# Fitting an antibody to a DUF4440 protein

How can an antibody grip a surface where acidic and basic side chains lie among aromatic rings? Burying a charge costs the water around it, so a binder must supply polar partners while still packing closely. Our target is a DUF4440 domain-containing protein from Bacillota, possibly one domain of it, and our binder is an antibody Fv.

Target sequence: MKEKILTLEKNLYKLEYISNKEWLEKIIDNNFSECGKSGYLFYKKDTIESLLECTEDRPIKIYNYEYKKIDEKTYLVHYITKSQDKIYYRTSIWINNLELKLLYHQATEFHEKIDLIEY

Starting heavy and light chains: VH: EVKLVESGGGLVQPGGSLKLSCAASGIDFSKSKMSWVRQTPEKRLEWVAYINSASRLIYYPDTVKGRFTISRDNAKNSLYLQMSSLRSEDTAMYYCAREWFDPDTIYKDAVWGAGTTVTVSS VL: DIQMTQSPSSLSASLGGKVTITCKASQDVKKKLAWYQHKPGKGPRLLIQYTDLLQPDIPSRFTGSGSGRDYSFSISNLEPEDIAIYYCLQKYGENTFGGGTQLEIK

Modelled complex:
Amino acid sequence: MKEKILTLEKNLYKLEYISNKEWLEKIIDNNFSECGKSGYLFYKKDTIESLLECTEDRPIKIYNYEYKKIDEKTYLVHYITKSQDKIYYRTSIWINNLELKLLYHQATEFHEKIDLIEY
Amino acid sequence: EVKLVESGGGLVQPGGSLKLSCAASGIDFSKSKMSWVRQTPEKRLEWVAYINSASRLIYYPDTVKGRFTISRDNAKNSLYLQMSSLRSEDTAMYYCAREWFDPDTIYKDAVWGAGTTVTVSS
Amino acid sequence: DIQMTQSPSSLSASLGGKVTITCKASQDVKKKLAWYQHKPGKGPRLLIQYTDLLQPDIPSRFTGSGSGRDYSFSISNLEPEDIAIYYCLQKYGENTFGGGTQLEIK
């Protein structure tokens, strides 16, 4: 499960996957929400529309990946991404009800000094 | 400086076809999400088609699905609406619209043309 | 489809006055609601997005509020240029407009 979720998180930065509406509809939960640097909540429709605008791989690598099973169906992951001059601490919640789906994502600008270990 | 200009409207018989065009200038058309919206004689606004910048996301309401086709030519900064099997209820002023949604920035400008009239009448 | 019920269908008010227009959605639209102004011979103009986010170059006398299914739009200190039809638009599901409100100034 740990590696399966890591692979899914990586695929959300690859044009091959994020240009595929059917794949996005499948892996994003209908109750999905996220909040990033804009400070606004975005929902499944917003996220899919934004990802479908991408024309190239998102140039983001996953660092310091952490995985925790919270209960029988719920998984919490944390990781760090670097974009331009900024580092973001990211949190995702995945739910495995018959199918594994992304339920929540948070990105927060990260200010601590830390050694980045690529996964 | 920012301008959307619709053309191709006119009088057409029921069951006929018409192709609307929209020429864009003063915007980055290749990064723009585009829609067609119509205003009926009763002054109701109805969304009739949407296309994203890469033509990978296209939506129609059920009222026009299968009869209308939205398309774009990013090299010509042009948006199109092919209308077929036209009905009297398709009579409206048709607007070309740019919507810019970016989760990292608020909409800067929603841009609409002045419209082109389509009349479907015997 | 998410239905938008806009009220009233027409309004008449005095210069310098205040008017309020409401839209009720058939389901929660998560504050993804916009307000448009439409004048004859021109395309619609976006005034407010995300319930209360005023667009650039729009005067602060235009305000919006609401949550869930219930949304309001107000114009204070009415000016002659405010004569128009006003529409709400929900953007949570497939875009649907309210029925419109004709504003007249007496």
């Amino acid at each position: 499960m740990k590696e399966k979720i890591l692979t899914l998180e990586k695929n959300l930065y690859k044009l091959e996957y994020i240009s595929n509406k059917e794949w996005l509809e499948k892996i994003i939960d209908n109750n999905f929400s996220e909040c990033g640097k804009s400070g606004y909540l975005f929902y499944k429709k917003d996220t899919i529309e934004s990802l479908l605008e991408c024309t190239e791989d998102r140039p983001i690598k996953i660092y310091n990946y952490e995985y925790k099973k919270i209960d029988e169906k719920t998984y919490l992951v944390h990781y760090i991404t670097k974009s331009q001059d900024k580092i973001y601490y990211r949190t995702s919640i995945w739910i495995n009800n018959l199918e594994l789906k992304l339920l929540y994502h948070q990105a927060t600008e990260f200010h601590e000094k830390i050694d980045l270990i690529e996964y | 400086e920012v301008k959307l200009v619709e053309s191709g409207g006119g009088l057409v018989q029921p069951g006929g076809s018409l192709k609307l065009s929209c020429a864009a200038s003063g915007i980055d058309f290749s990064k723009s999400k585009m829609s067609w919206v119509r205003q009926t004689p009763e002054k109701r606004l109805e969304w009739v088609a949407y296309i994203n910048s890469a033509s990978r996301l296209i939506y129609y309401p059920d009222t026009v699905k299968g009869r209308f086709t939205i398309s774009r030519d990013n090299a010509k900064n042009s948006l199109y609406l092919q209308m077929s099997s036209l009905r009297s209820e398709d009579t409206a002023m048709y607007y070309c619209a740019r919507e810019w949604f970016d989760p990292d920035t608020i909409y800067k400008d929603a841009v609409w043309g002045a419209g082109t009239t389509v009349t479907v009448s015997s | 489809d998410i239905q938008m019920t806009q009220s009233p269908s027409s309004l008449s008010a005095s210069l310098g006055g205040k008017v309020t227009i409401t839209c009720k959605a058939s389901q929660d639209v998560k504050k993804k609601l916009a307000w448009y102004q439409h004048k004859p011979g021109k395309g619609p103009r976006l005034l407010i997005q995300y319930t209360d986010l005023l667009q650039p170059d729009i005067p602060s006398r235009f305000t919006g509020s609401g949550s869930g299914r219930d949304y309001s739009f107000s114009i204070s200190n009415l000016e002659p240029e405010d004569i128009a039809i006003y529409y709400c638009l929900q953007k949570y599901g497939e875009n649907t407009f309210g029925g419109g409100t004709q504003l007249e100034i007496k």

All structures and outcomes here are computed predictions, untested by experiment. Residues are numbered sequentially along each chain, not by an antibody scheme. Each round mutates the template, the best design so far. The first template is the starting Fv, which has no reliable modelled pose.

## The CDR3 loops and their neighbours

Problem 1. Which is predicted to bind more tightly, the template or its light-chain Gly93→Leu variant?

Solution. Neither; they look equivalent. Adding a hydrophobic side chain to CDR-L3 leaves the pose unsettled, so there are no contacts to interpret. The template stays.

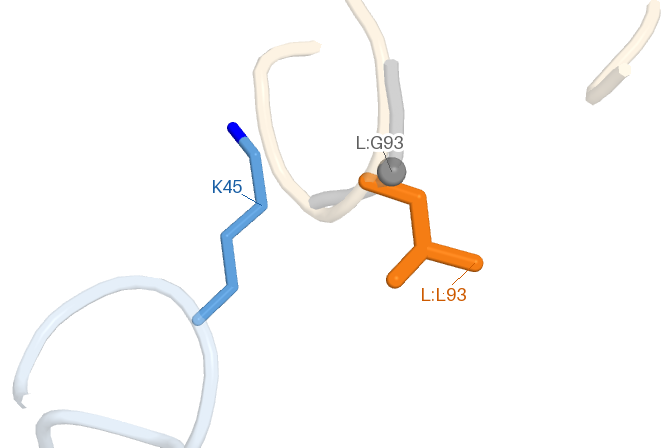
Light-chain Gly93→Leu near target Lys45, with the old side chain gray, the new one orange and the target blue. The close-ups each come from a single predicted structure, whose polar contacts are dashed; the text follows the consensus of the predictions, so the two can differ.

Problem 2. What is the binding outcome of heavy-chain Ser53→Tyr + Phe101→Tyr + Ile106→Phe with light-chain Tyr50→Gly?

Solution. A predicted reduction. The heavy-chain loops gain aromatic bulk while CDR-L2 loses a ring, but neither design docks reliably, so contacts cannot explain the drop. The template stays.

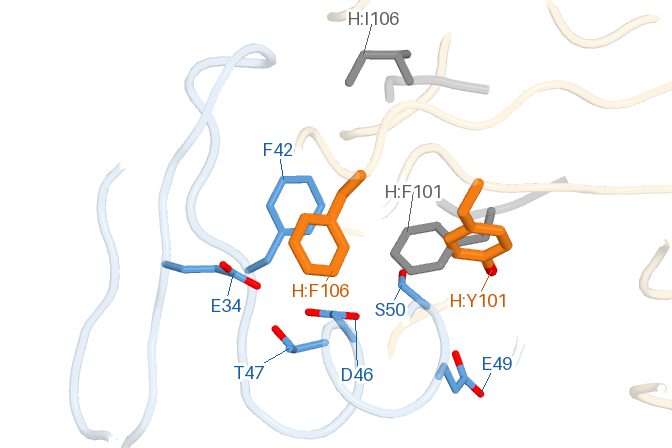
Heavy-chain Ile106→Phe + Phe101→Tyr near target Glu34, Phe42 and Asp46, with the old binder laid onto the new pose.

Problem 3. Imagine the template with only heavy-chain Pro103→Lys + Asp104→Glu. How would its affinity compare?

Solution. Predicted affinity is higher, and a defined pose appears. In CDR-H3, Lys103 forms a salt bridge with target Glu34 and packs against target Phe42 and Ser50. Lysine plausibly suits this spot because its hydrocarbon stem can lie against a ring while its tip meets the acid. Heavy-chain Glu104 makes no lasting contact, though the two mutations are not tested apart. Both enter the template.

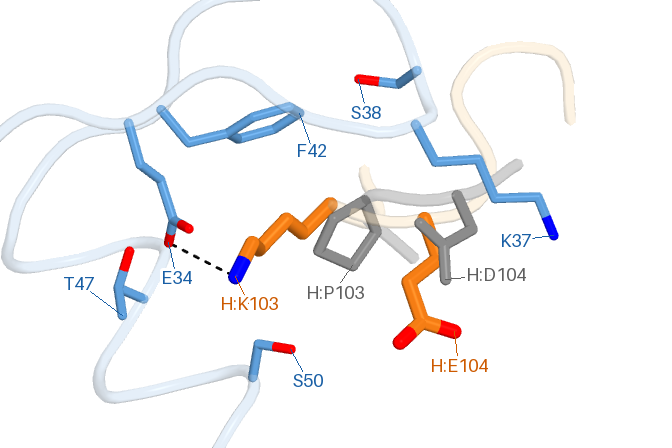
Heavy-chain Pro103→Lys + Asp104→Glu, with target Glu34, Lys37, Phe42 and Ser50.

Problem 4. Where does heavy-chain Tyr59→Thr + Lys103→Ser with light-chain Lys30→Leu + Leu53→Phe stand relative to the template?

Solution. Far behind in predicted binding, and the pose dissolves. Serine lacks the charge and reach for the salt bridge to target Glu34, making it a likely culprit. However, light-chain Lys30 also rests on target Tyr43 in the template, while heavy-chain Tyr59 grazes target Lys21 and Glu49, and light-chain Leu53 grazes target Tyr40. The blame cannot be divided, and none is kept.

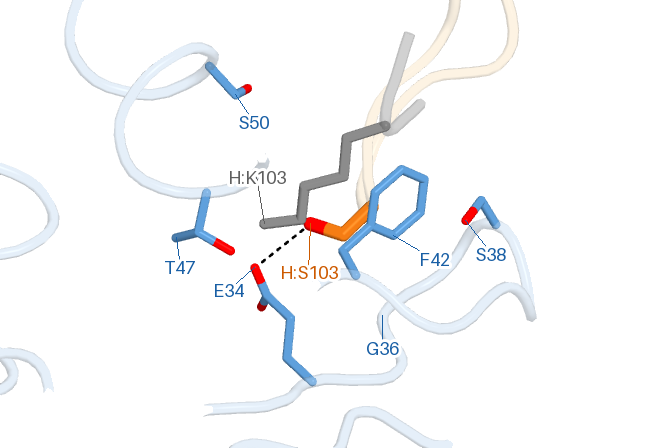
Heavy-chain Lys103→Ser, with target Glu34, Phe42 and Ser50.

## CDR-H2 and the target helix

Problem 5. After heavy-chain Arg56→Ser with light-chain Tyr92→Val, does binding go down?

Solution. Yes, predicted binding falls steeply, and no dependable pose remains. In the template, heavy-chain Arg56 hydrogen-bonds to the backbone of target Leu52 and Cys54, at the end of a helix, and light-chain Tyr92 lies against target Tyr43. The shorter replacements probably cannot make these contacts, and either loss could matter. The template stays.

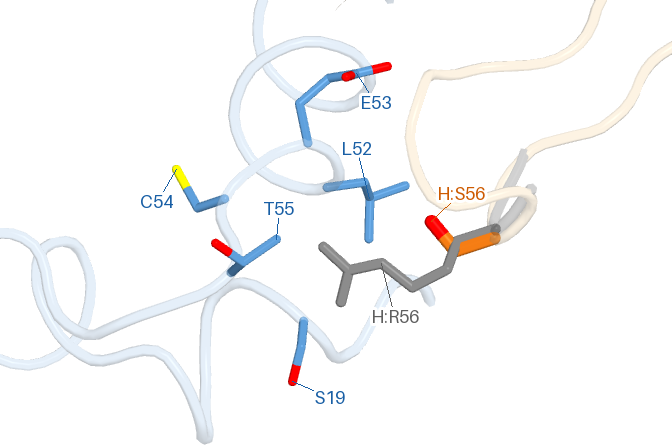
Heavy-chain Arg56→Ser, with target Ser19, Leu52 and Cys54.

Problem 6. Does heavy-chain Ser53→Asn + Lys103→Arg affect binding?

Solution. It does not appear to, in the prediction. Arg103 preserves the salt bridge to target Glu34 and the packing, and adds a hydrogen bond to target Ser50. In CDR-H2, Ser53 bonds to target Glu53 through both backbone and side chain, whereas Asn53 packs against that residue and bonds to its backbone. Heavy-chain Lys33 gains a salt bridge to the same glutamate as heavy-chain Asn52 loses its packing there. These trades seem to cancel, and the template stays.

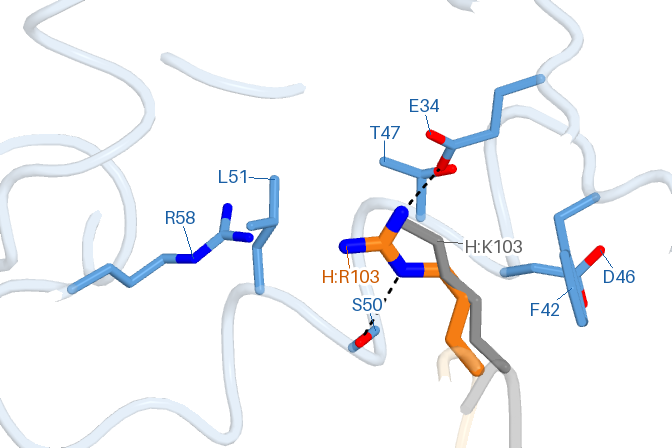
Heavy-chain Lys103→Arg, with target Glu34, Phe42 and Ser50.

## Along the target's aromatic loop

Problem 7. Which is predicted to bind more tightly, the template or a variant carrying heavy-chain Ile106→Ala with light-chain Lys32→Gln?

Solution. The variant. In CDR-L1, Gln32 replaces a salt bridge to target Asp46 with a hydrogen bond and gives up packing on target Tyr43. In CDR-H3, Ala106 keeps target Tyr40 but lets go of target Ser38 and Phe42. Despite these losses, new backbone hydrogen bonds link heavy-chain Glu104 to target Ser38 and light-chain Gly93 to target Lys45, suggesting that the Fv seats differently. Both mutations are carried forward.

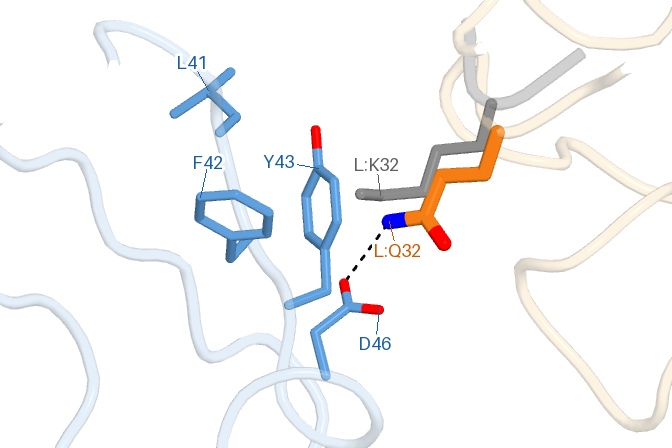
Light-chain Lys32→Gln, with target Tyr43 and Asp46.

Problem 8. What is the binding outcome of heavy-chain Glu104→Asp?

Solution. No meaningful predicted shift. Both acids pack against target Lys37 and bond backbone to backbone with target Ser38. Aspartate adds a salt bridge to that lysine, but water may compete too well for the pair to pay off. The template keeps glutamate.

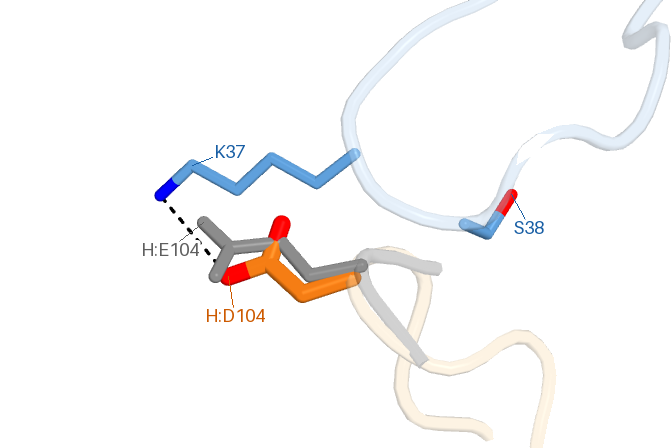
Heavy-chain Glu104→Asp, with target Lys37 and Ser38.

Problem 9. Imagine the template with only heavy-chain Ala106→Ile. How would its affinity compare?

Solution. Predicted affinity is higher, and isoleucine returns to the template. Both residues touch target Tyr40, but the larger one presumably covers more of the ring. Heavy-chain Lys103 gains packing on target Thr47 and Ser50, and light-chain Tyr50 bonds to the backbone of target Leu41, while the backbone bonds gained in round 7 disappear. This design differs from the round 3 template only by light-chain Lys32→Gln, so glutamine evidently helps, perhaps by being cheaper to bury.

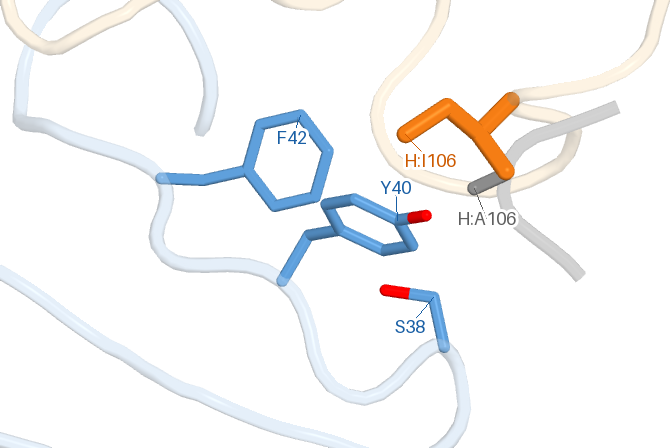
Heavy-chain Ala106→Ile, with target Ser38, Tyr40 and Phe42.

## Around target Glu53

Problem 10. Where does heavy-chain Ser53→Asp with light-chain Tyr92→His stand relative to the template?

Solution. Behind it in predicted binding. Heavy-chain Asp53 puts a negative charge beside target Glu53, where serine offers a hydrogen bond. Light-chain His92 leaves target Tyr43 and only brushes target Lys45. Repulsion and lost aromatic packing may both contribute, and a new salt bridge from heavy-chain Lys33 to target Glu53 does not compensate. The template stays.

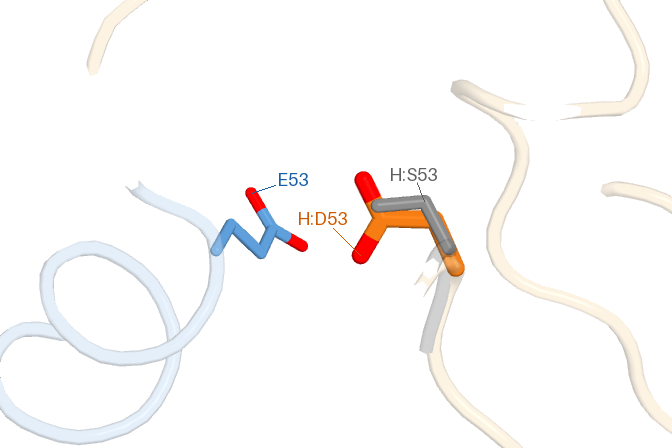
Heavy-chain Ser53→Asp beside target Glu53.

Problem 11. After heavy-chain Ala54→Leu + Glu104→Asp with light-chain Lys31→Arg + Lys91→Ser, does binding go down?

Solution. No, it is predicted to go up, and all four are kept. Heavy-chain Leu54 reaches target Glu53 and Thr55, where alanine has no stable contact. Light-chain Ser91 makes a backbone hydrogen bond to target Lys45, which the old lysine only skims, so removing a like charge may help. Heavy-chain Asp104 exchanges a bond to target Ser50 for packing on target Lys37 and a backbone bond to target Ser38. Light-chain position 31 stays out of steady contact. Since Glu104→Asp alone is neutral in round 8, the leucine and serine are likelier contributors, though neither is isolated.

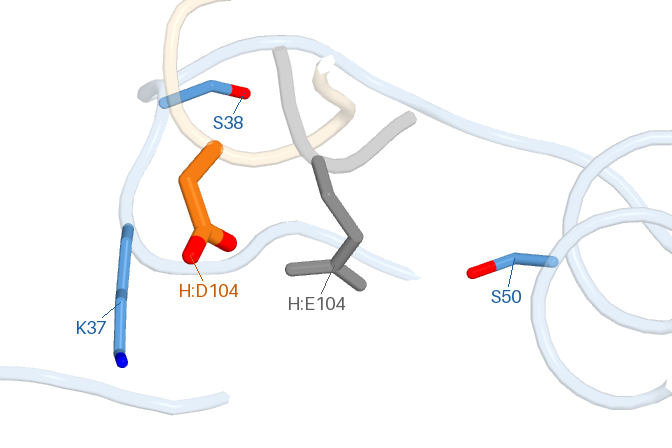
Heavy-chain Glu104→Asp, with target Lys37, Ser38 and Ser50.

Problem 12. Does heavy-chain Asn52→His + Phe101→Met + Asp104→Tyr with light-chain Lys30→Leu affect binding?

Solution. It seems to: predicted binding weakens greatly. Heavy-chain Asn52 hydrogen-bonds to target Glu53 and the backbone of target Leu52. Histidine packs against both but bonds instead to the backbone of target Glu49, and neighbouring heavy-chain Ser53 loses its bonds to target Glu53. Heavy-chain Tyr104 gives up the bond to target Ser38 and makes only glancing contacts. Heavy-chain Met101 and light-chain Leu30 retain their packing on target Phe42 and Tyr43, respectively, so the disrupted hydrogen bonds are the stronger suspects. The template stays.

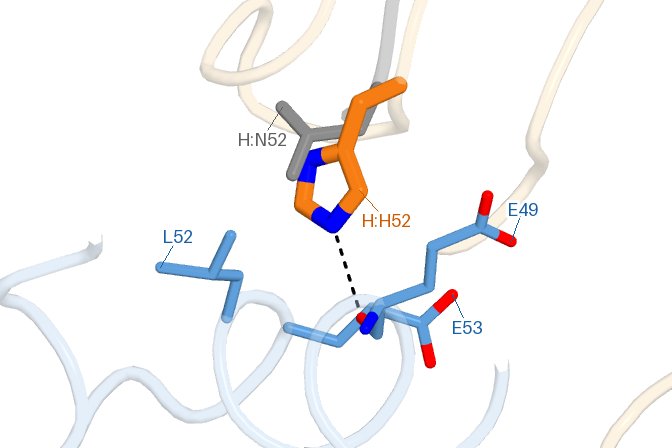
Heavy-chain Asn52→His, with target Glu49, Leu52 and Glu53.

## CDR-L2 and the heavy-chain loops

Problem 13. Which is predicted to bind more tightly, the template or a variant carrying heavy-chain Lys108→Arg + Ala110→Val with light-chain Tyr50→Leu + Leu53→Ile?

Solution. The variant, which becomes the template. Neither heavy-chain position holds a contact before or after. In CDR-L2, Ile53 maintains the packing on target Tyr40, while Leu50 touches that ring less than tyrosine does. Heavy-chain Ile106 gains packing on target Ser38 and light-chain Gly93 bonds to target Lys45, but heavy-chain Asp104 loses its backbone bond. The contacts do not clearly explain the gain, which may come from loop shape.

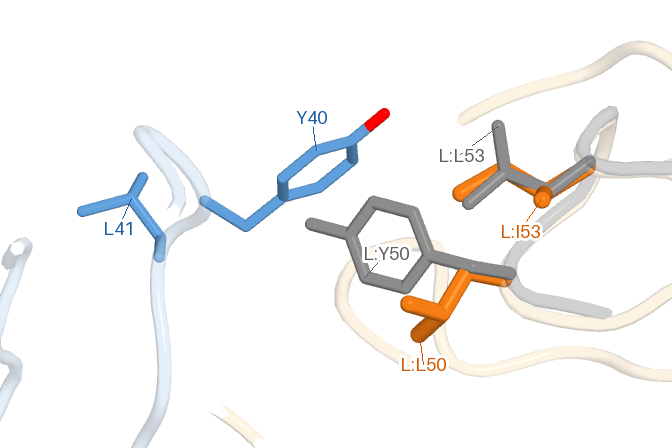
Light-chain Tyr50→Leu + Leu53→Ile, with target Tyr40 and Leu41.

Problem 14. What is the binding outcome of heavy-chain Ser53→Tyr + Lys103→Ile + Asp104→Ser with light-chain Asn95→Lys?

Solution. A predicted reduction. Heavy-chain Ile103 still packs against target Phe42 but cannot pair with target Glu34. Heavy-chain Tyr53 swaps serine's bonds to target Glu53 for packing and a bond to its backbone, and heavy-chain Asn52 loses its hold on target Leu52 and Glu53. Heavy-chain Ser104 keeps contact with target Lys37, while light-chain Lys95 loses a faint touch on target Lys45. Weakened polar anchors in CDR-H2 and CDR-H3 probably account for the drop, and none is kept.

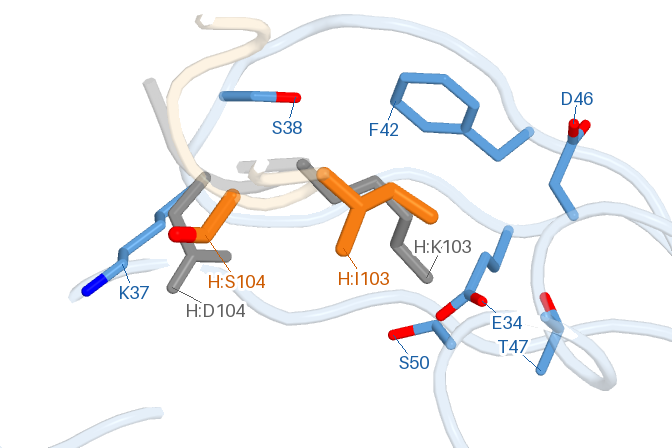
Heavy-chain Lys103→Ile + Asp104→Ser, with target Glu34, Lys37 and Phe42.

## What this target wants

The best design is the round 13 template, which has a confidently modelled interface and is predicted to bind far better than the start.

Its chains are: VH: EVKLVESGGGLVQPGGSLKLSCAASGIDFSKSKMSWVRQTPEKRLEWVAYINSLSRLIYYPDTVKGRFTISRDNAKNSLYLQMSSLRSEDTAMYYCAREWFDKDTIYRDVVWGAGTTVTVSS VL: DIQMTQSPSSLSASLGGKVTITCKASQDVKRQLAWYQHKPGKGPRLLIQLTDILQPDIPSRFTGSGSGRDYSFSISNLEPEDIAIYYCLQSYGENTFGGGTQLEIK

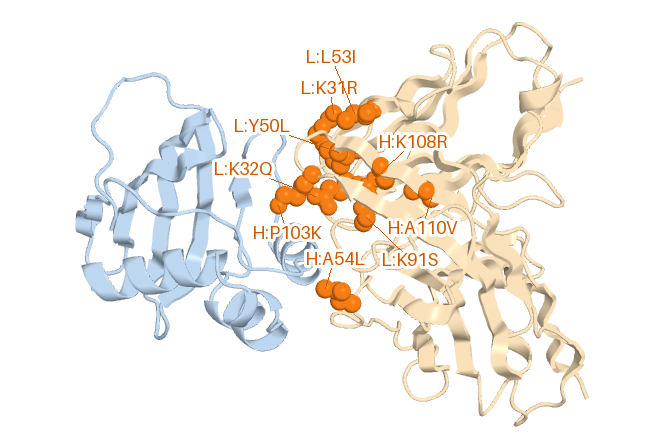
The final complex, with the target pale blue, the binder pale orange and side chains that differ from the start as orange spheres.

The predictions favor a long, positive side chain, lysine or arginine, at heavy-chain 103 to pair with target Glu34 and lie against target Phe42. Around target Leu52 to Thr55, they favor compact hydrogen-bonding residues at heavy-chain 52 and 53, leucine at 54 and the reach of arginine at 56.

The target's aromatic loop is best served in these models by close packing: heavy-chain Phe101 on target Phe42, heavy-chain Ile106 and light-chain Ile53 on target Tyr40, and light-chain Tyr92 and Lys30 on target Tyr43. Neutral polar residues are preferred at light-chain 32 and 91, facing target Asp46 and Lys45. Either acid serves at heavy-chain 104.

The predictions disfavor designs with an acid or bulky ring in place of heavy-chain Asn52 or Ser53, an uncharged heavy-chain 103, or smaller residues at heavy-chain 56 and light-chain 92, although these mutations are only tried in combinations. An extra salt bridge does not by itself promise better predicted binding.